Scientist: The target is ribonuclease P protein component 2 from a Candidatus Bathyarchaeota archaeon: MLSRERRRYIFIRIDCDRAPNERVFRSALLSSFTRLFGEYGASQANIAFIEYNEDMKYAIIRCSHRALPMVRASIVAVTRINGEEAAMHVLLVSGTLKSLRRKMVNILQRGMKGN

The starting nanobody, numbered sequentially, is: QVQLQESGGGLVMTGGSLRLSCAVSGRRSALYIMAWFRQAPGKEREFVSGMLSFLPDTYSADSVKDRFTISRDKTKNTVYLQMNSLKPEDTAVYYCAAIEFTEDARAGDPSQYDYWGQGTQVTVSS

Predicted starting complex, target first:
């Protein structure tokens, strides 16, 4: 039962000179996953594209908990997008969007206490 | 190579307003935190206001939190500092700064920032 499986939200930083549009980003990630783990694996990972920001070069995706290691591998395996050098990094992983956003905000605030 | 360039500084009377801009260019990766710092003569750089590059969340030093607002125009890749109700003690060189991703980022610590602009002078006269 896929709806019962725990989900993971993944914050991805994209390092590139010129960011791809969302369609190209999605294709690069899914192609990387399919290359490493096959089309059946891709269909079982339940990858959802939650947010993409071309200007800020980040993405948020969701996958099943079981697929997290494969999704992480597929992300770091991308070395080119549209023929140009690129890298993608997992910055944060969380079980909910709320918790993911809280982790991001907490980093912003940490140095303030040491004022 | 990330480059930051401030503009909008100048001379303003007490109680006045000023808007600083920070143009961001050359970045290869997402900047994690964007911030404004200031440095008065003979003092260390101090944090003024900061924001996450990818969320609307902001944080400002207590001394300015009701008067200064940081914001971003993502269509122009520009960060702003709106300064209202200016006081003589706000006189300083204002710097735009940024951190690329790190797990131990600390927004208020100037030693954590990878990139700095050249600064823009703000002088508040009586």
């Amino acid at each position: 039962m896929l709806s019962r499986e725990r989900r993971r939200y993944i914050f991805i930083r994209i390092d590139c000179d010129r960011a791809p549009n969302e369609r190209v980003f999605r294709s690069a990630l899914l192609s990387s996953f399919t290359r490493l783990f096959g089309e059946y694996g891709a269909s079982q990972a339940n990858i959802a594209f939650i947010e993409y920001n071309e200007d800020m070069k980040y993405a948020i995706i969701r996958c099943s908990h079981r697929a997290l290691p494969m999704v992480r591998a597929s992300i770091v395996a991308v070395t080119r997008i549209n023929g140009e050098e690129a890298a993608m990094h997992v910055l944060l992983v969380s079980g909910t969007l709320k918790s993911l956003r809280r982790k991001m905000v907490n980093i912003l605030q940490r140095g303030m206490k040491g004022n | 190579q990330v480059q930051l360039q401030e503009s909008g500084g100048g001379l303003v009377m007490t109680g006045g307003s000023l808007r600083l801009s920070c143009a961001v260019s050359g970045r290869r990766s997402a900047l994690y935190i964007m911030a404004w710092f200031r440095q008065a003569p003979g003092k260390e750089r101090e944090f003024v206001s900061g924001m996450l590059s990818f969320l609307p969340d902001t944080y400002s030093a207590d001394s300015v939190k009701d008067r200064f607002t940081i914001s971003r125009d993502k269509t122009k890749n520009t960060v702003y500092l709106q300064m209202n109700s200016l006081k003589p003690e706000d006189t300083a060189v204002y710097y735009c700064a940024a951190i690329e991703f790190t797990e131990d980022a600390r927004a208020g610590d100037p030693s954590q920032y990878d990139y700095w602009g050249q600064g823009t002078q703000v002088t508040v006269s009586s």

Colleague: Every structure and binding effect here is a prediction, not a measurement.

Scientist: What about leucine in place of Arg28 and Phe54, isoleucine in place of Glu103 and proline in place of Gly108?

Colleague: CDR1's Arg28 forms a salt bridge with target Asp17, CDR2's Phe54 meets target Phe11 and Tyr58, and in CDR3, Glu103 makes a backbone hydrogen bond to target Arg110 while Gly108 grazes the surface. The combination is predicted to be damaging. No reliable pose emerges, though lost charge pairing and aromatic packing may contribute.

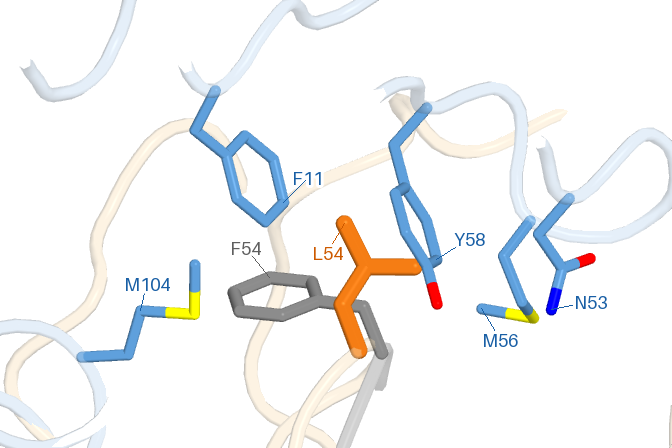
Leucine in place of Phe54, overlaid on the earlier pose near target Phe11 and Tyr58, with the old side chain gray, the new orange and the target blue. In every panel, a dashed line is a polar contact in that particular model; the text goes by what most predictions agree on, which may be fewer bonds.

Scientist: And glutamate in place of Ser29, valine in place of Ala30, isoleucine in place of Tyr32 and proline in place of Leu55?

Colleague: Ser29 touches target Asp15, Ala30 makes little contact, Tyr32 meets target Ile107, and Leu55 meets target Arg101 and Met104. This design is inferior by the score, and its placement is uncertain. Glutamate might repel the target's Asp15.

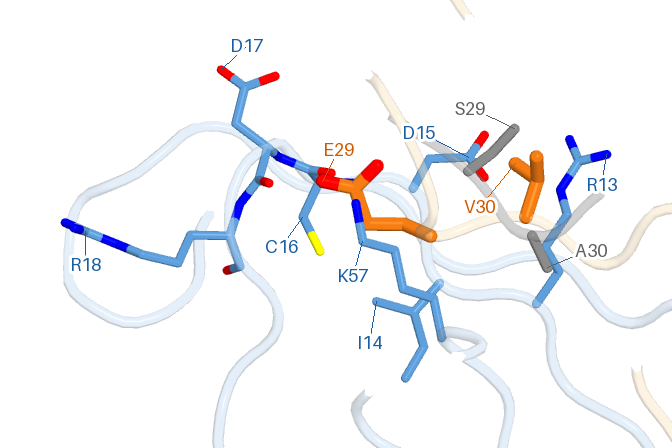
Glutamate in place of Ser29 and valine in place of Ala30, overlaid on the earlier pose near target Asp15 and Lys57.

Scientist: How about threonine in place of Arg28 and serine in place of Thr58?

Colleague: Besides its salt bridge, Arg28 rests against target Cys16; Thr58 only brushes target Leu108. The pair is predicted to be damaging, with no dependable pose. Threonine, like leucine, lacks the positive charge that may hold this loop to target Asp17.

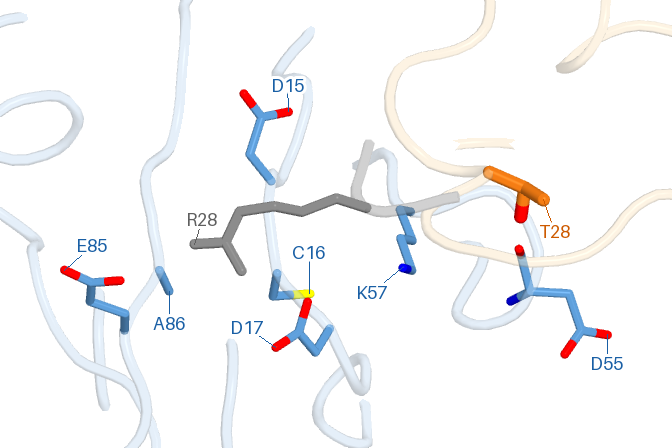
Threonine in place of Arg28, overlaid on the earlier pose near target Cys16 and Asp17.

Scientist: Take valine in place of Tyr32, threonine in place of Tyr59, tyrosine in place of Phe101 and leucine in place of Gly108.

Colleague: Tyr32 touches target Ile107, Tyr59 covers target Leu108, Gln109 and Met112, Phe101 meets target Arg13 and Leu91, and Gly108 contributes little. By the score, the design is inferior. Its position is unresolved, but removing two tyrosine rings plausibly costs packing against the target's helix.

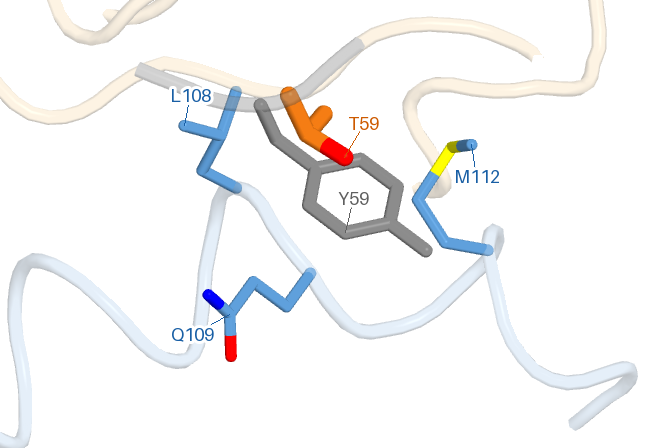
Threonine in place of Tyr59, beside target Leu108, Gln109 and Met112.

Scientist: What comes of glycine in place of Ala105 and proline in place of Gly108?

Colleague: In CDR3, Ala105 skims target Ile107 and Arg110, and Gly108 skims target Gly111, Met112 and Asn115. The pair is predicted to be strongly advantageous and becomes the incumbent. Gly105 makes a backbone hydrogen bond to target Arg110, and Pro108 nestles against target Leu108, Gln109, Gly111 and Met112. The pose shifts: Leu31 gains target Arg13, Met56 and Tyr58, while Arg28 loses its salt bridge and Tyr32 leaves target Ile107. Glycine may permit a turn that proline stiffens, though neither is isolated, and this proline also appears in an inferior design.

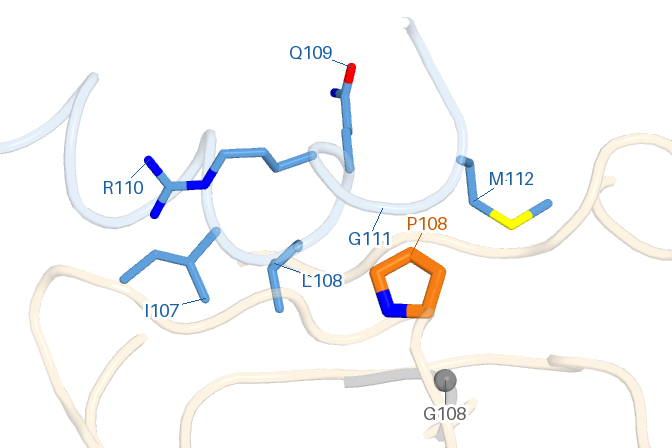
Proline in place of Gly108, beside target Leu108, Gln109, Gly111 and Met112.

Scientist: From there, what about methionine in place of Leu31, serine in place of Gly50, glutamine in place of Thr102 and aspartate in place of Gly105?

Colleague: Leu31 and Gly105 hold those new contacts, while Gly50 and Thr102 graze the target's helix. The set is predicted to be severely damaging. There is no trustworthy pose, but a side chain at binder position 105 could strain the turn.

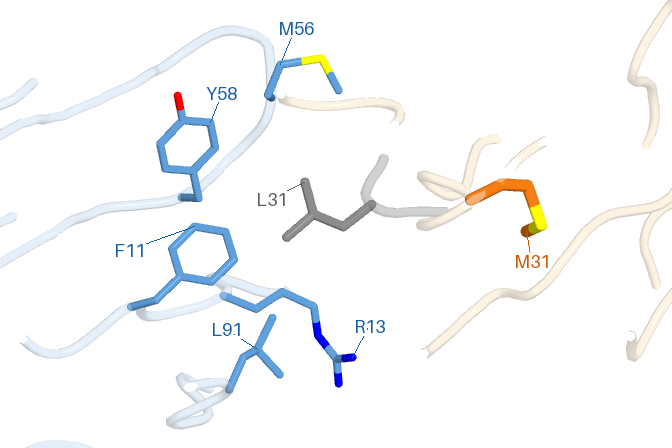
Methionine in place of Leu31, overlaid on the earlier pose near target Arg13, Met56 and Tyr58.

Scientist: And methionine in place of Ala30, Gly50 and Asp57, with valine in place of Ala107?

Colleague: Ala30 touches target Met56, Gly50 brushes target Leu108, and Asp57 meets target Val105. Ala107 lies against target Leu108 and shares a backbone hydrogen bond with target Ile107. The design is far inferior by the score and cannot be placed reliably. Added bulk may push the loops off the helix.

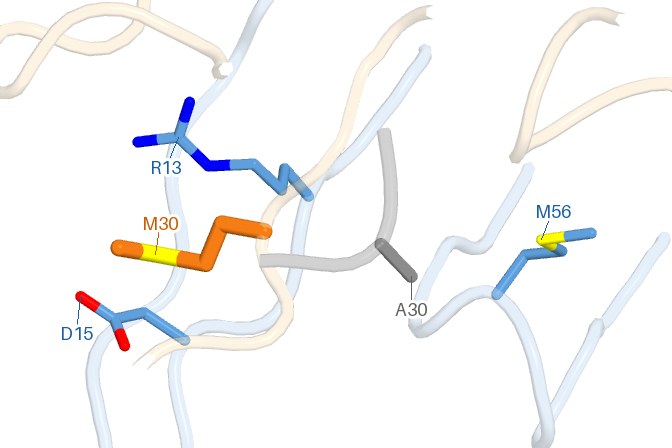
Methionine in place of Ala30, near target Arg13, Asp15 and Met56.

Scientist: Consider phenylalanine in place of Leu31 and tyrosine in place of Ser53.

Colleague: Leu31 sits among target Arg13, Met56 and Tyr58, and CDR2's Ser53 just reaches that methionine. These mutations are predicted to be highly damaging, leaving the pose uncertain. Two rings converging on one patch might crowd it.

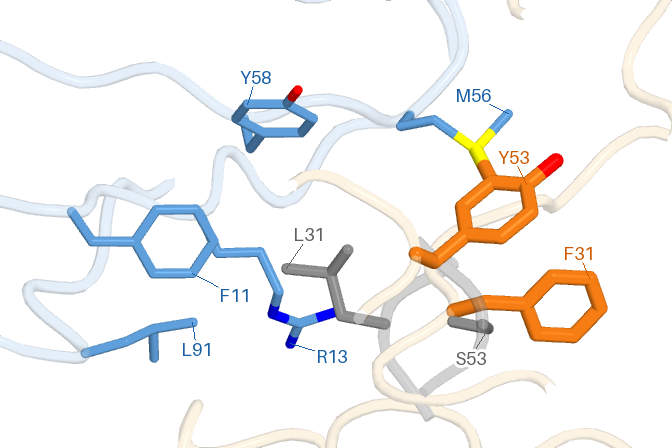
Phenylalanine in place of Leu31 and tyrosine in place of Ser53, near target Met56 and Tyr58.

Scientist: What of serine in place of Asp57 and Gly105, and glycine in place of Ala107 and Pro108?

Colleague: Asp57 touches target Val105, and the CDR3 residues grip the target's helix end, around Ile107 to Met112. By the score this is much inferior, with no settled pose. The new glycines probably remove packing surface and loosen the loop.

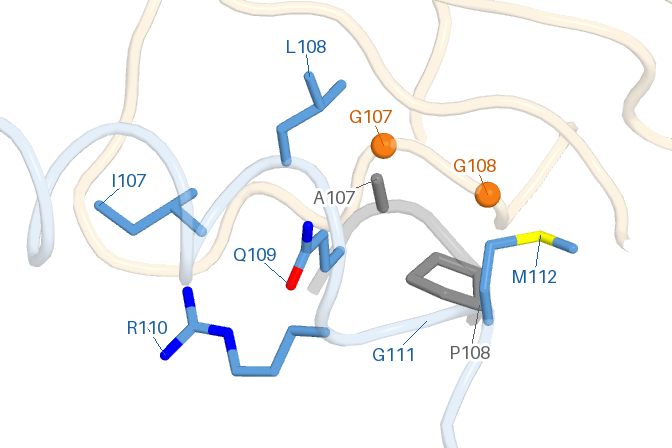
Glycine in place of Pro108 and Ala107, beside target Ile107 through Met112.

Scientist: Suppose we have tyrosine in place of Ser29 and Arg106, glycine in place of Leu31 and glutamate in place of Gly105.

Colleague: Ser29 grazes target Asp15, Leu31 covers the patch around target Tyr58, and Gly105 and Arg106 engage target Arg110. That is predicted to be very damaging. No credible pose results, but glycine cannot supply leucine's hydrophobic contact.

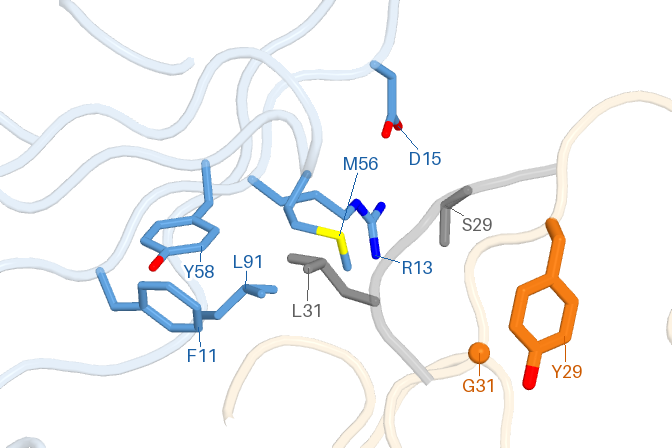
Glycine in place of Leu31 and tyrosine in place of Ser29, overlaid on the earlier pose near target Arg13, Asp15 and Tyr58.

Scientist: How do leucine in place of Ala30 and tryptophan in place of Ser53 fare?

Colleague: Ala30 rests on target Met56, which Ser53 only skims. The design is markedly inferior by the score. The pose moves, with Leu30 reaching target His89 and Trp53 still hardly engaged. Despite gains elsewhere, Leu31 loses target Arg13, Met56 and Tyr58, which may explain the decline.

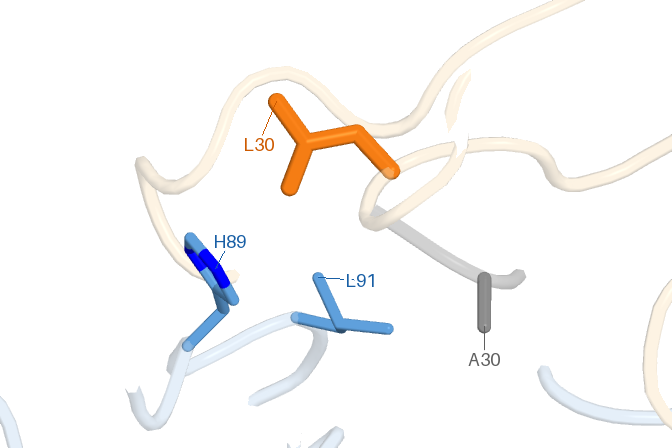
Leucine in place of Ala30, near target His89 and Leu91, with the old binder overlaid on the new pose.

Scientist: And isoleucine in place of Leu31, tyrosine in place of Leu52, glutamate in place of Asp57 and serine in place of Thr58?

Colleague: Leu31 occupies its patch by target Met56. Along the helix, Leu52 meets target Met104 and Leu108, Asp57 meets target Val105, and Thr58 makes little contact. Together they are predicted to be severely damaging. Without a reliable pose, why such mostly conservative mutations cost so much is unclear.

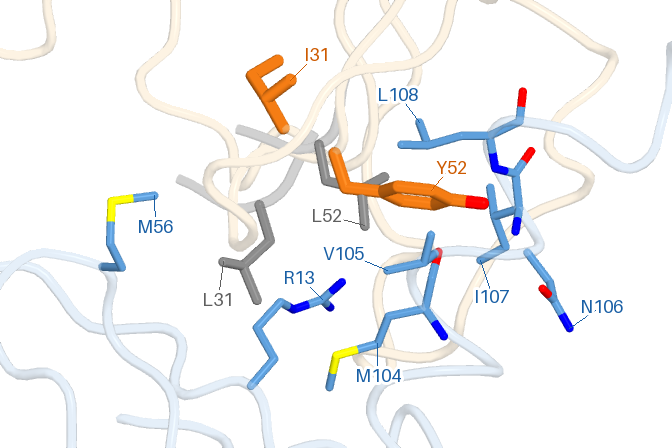
Tyrosine in place of Leu52 and isoleucine in place of Leu31, overlaid on the earlier pose near target Met56, Met104 and Leu108.

Scientist: What about isoleucine in place of Ser53, histidine in place of Leu55, arginine in place of Glu100 and serine in place of Gly105?

Colleague: Ser53 brushes target Met56, Leu55 lies on target Met104, Glu100 grazes target Arg13, and Gly105 hydrogen-bonds to target Arg110. This is far inferior by the score, and the placement is doubtful. The new arginine could repel target Arg13, and histidine may suit the methionine less than leucine does.

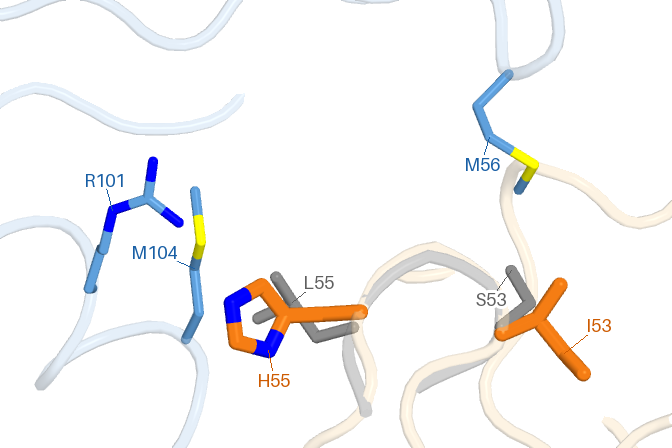
Histidine in place of Leu55 and isoleucine in place of Ser53, overlaid on the earlier pose near target Met56 and Met104.

Scientist: Take tryptophan in place of Ser53 with asparagine in place of Thr102.

Colleague: The old residues only skim target Met56 and Ile107, respectively. The pair is predicted to be highly damaging and yields no convincing pose. Such light contacts don't explain it, though every design enlarging Ser53 is inferior, suggesting a constraint on loop shape.

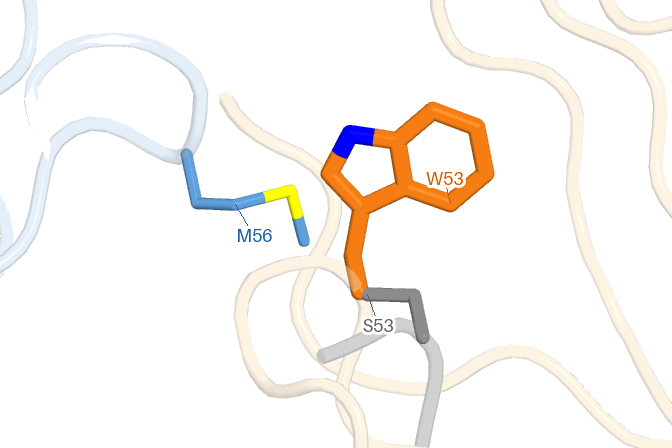
Tryptophan in place of Ser53, beside target Met56.

Scientist: And phenylalanine in place of Leu52, valine in place of Tyr59, tryptophan in place of Arg106 and methionine in place of Pro108?

Colleague: Leu52 meets target Met104 and Leu108, Arg106 meets target Arg110, and Tyr59 and Pro108 both cover target Leu108, Gln109 and Met112. The design is much inferior by the score. Phe52 and Trp106 keep those partners, but Val59 retains only target Leu108 and Met108 only target Gly111. Arg28 regains its salt bridge, while Glu103 loses its hydrogen bond to target Arg110. Uncovering the helix end seems the likely cost.

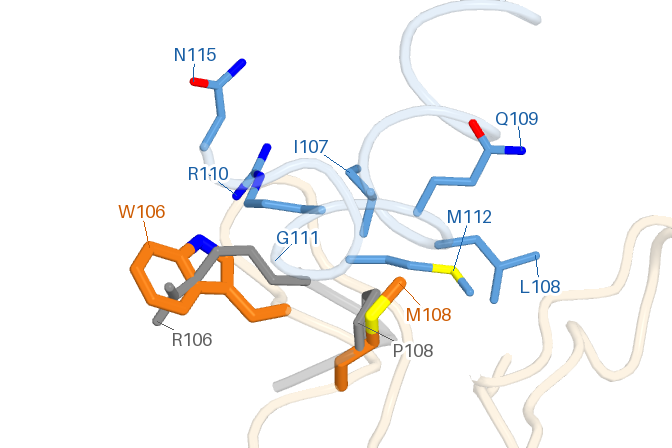
Methionine in place of Pro108 and tryptophan in place of Arg106, near target Arg110, Gly111 and Met112.

Scientist: What about asparagine in place of Ser29, leucine in place of Ala30, tryptophan in place of Phe54 and methionine in place of Ile99?

Colleague: Ser29 grazes target Asp15, Ala30 touches target Met56, Phe54 meets target Phe11, Met56, Tyr58 and Met104, and CDR3's Ile99 has no steady partner. The set is predicted to be advantageous and becomes the incumbent. Asn29 reaches target Arg13, Leu30 spans target Met56 and Lys57, Trp54 keeps the same partners, and Met99 brushes target Ile107. Arg28 pairs with target Asp17 again, and Leu31 gains target Phe11 as Phe101 loses it. Fuller hydrophobic packing may help, but no mutation is isolated. Leu30's presence here suggests that tryptophan at 53 contributes to their earlier joint decline.

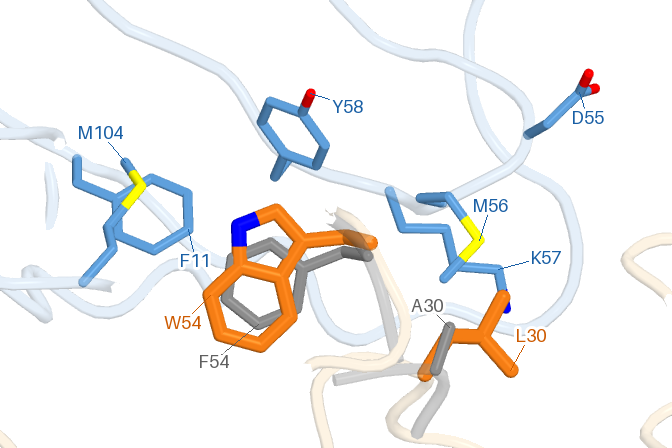
Tryptophan in place of Phe54 and leucine in place of Ala30, near target Phe11, Met56, Lys57, Tyr58 and Met104.

Scientist: Which design is best overall?

Colleague: That one, far superior to the start by the score, with a confidently predicted interface: QVQLQESGGGLVMTGGSLRLSCAVSGRRNLLYIMAWFRQAPGKEREFVSGMLSWLPDTYSADSVKDRFTISRDKTKNTVYLQMNSLKPEDTAVYYCAAMEFTEDGRAPDPSQYDYWGQGTQVTVSS

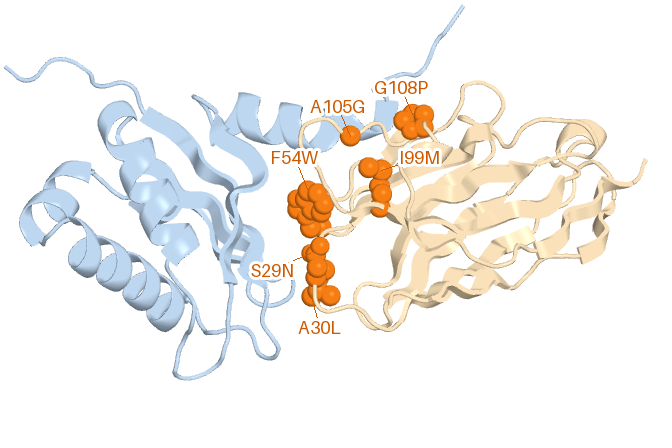
The final complex, with the target pale blue, the binder pale orange and side chains differing from the start as orange spheres.

Scientist: So what does this target want from a binder?

Colleague: The predictions favor covering two largely hydrophobic patches. Around target Phe11, Met56 and Tyr58, they favor leucines at binder positions 30 and 31 and a large aromatic at 54. Along the target's helix, they favor leucines at 52 and 55, aromatics at 59 and 101, and a compact CDR3 turn with Gly105, Ala107 and Pro108. Complementary charges complete the modelled interface: binder Arg28, Asp57, Glu100 and Glu103 pair with target Asp17, Arg101, Arg13 and Lys103, respectively.

They disfavor enlarging binder Ser53, replacing Leu31, shrinking Tyr59, removing Arg28's charge or giving Gly105 a side chain. Since every design combines mutations, each preference remains an inference.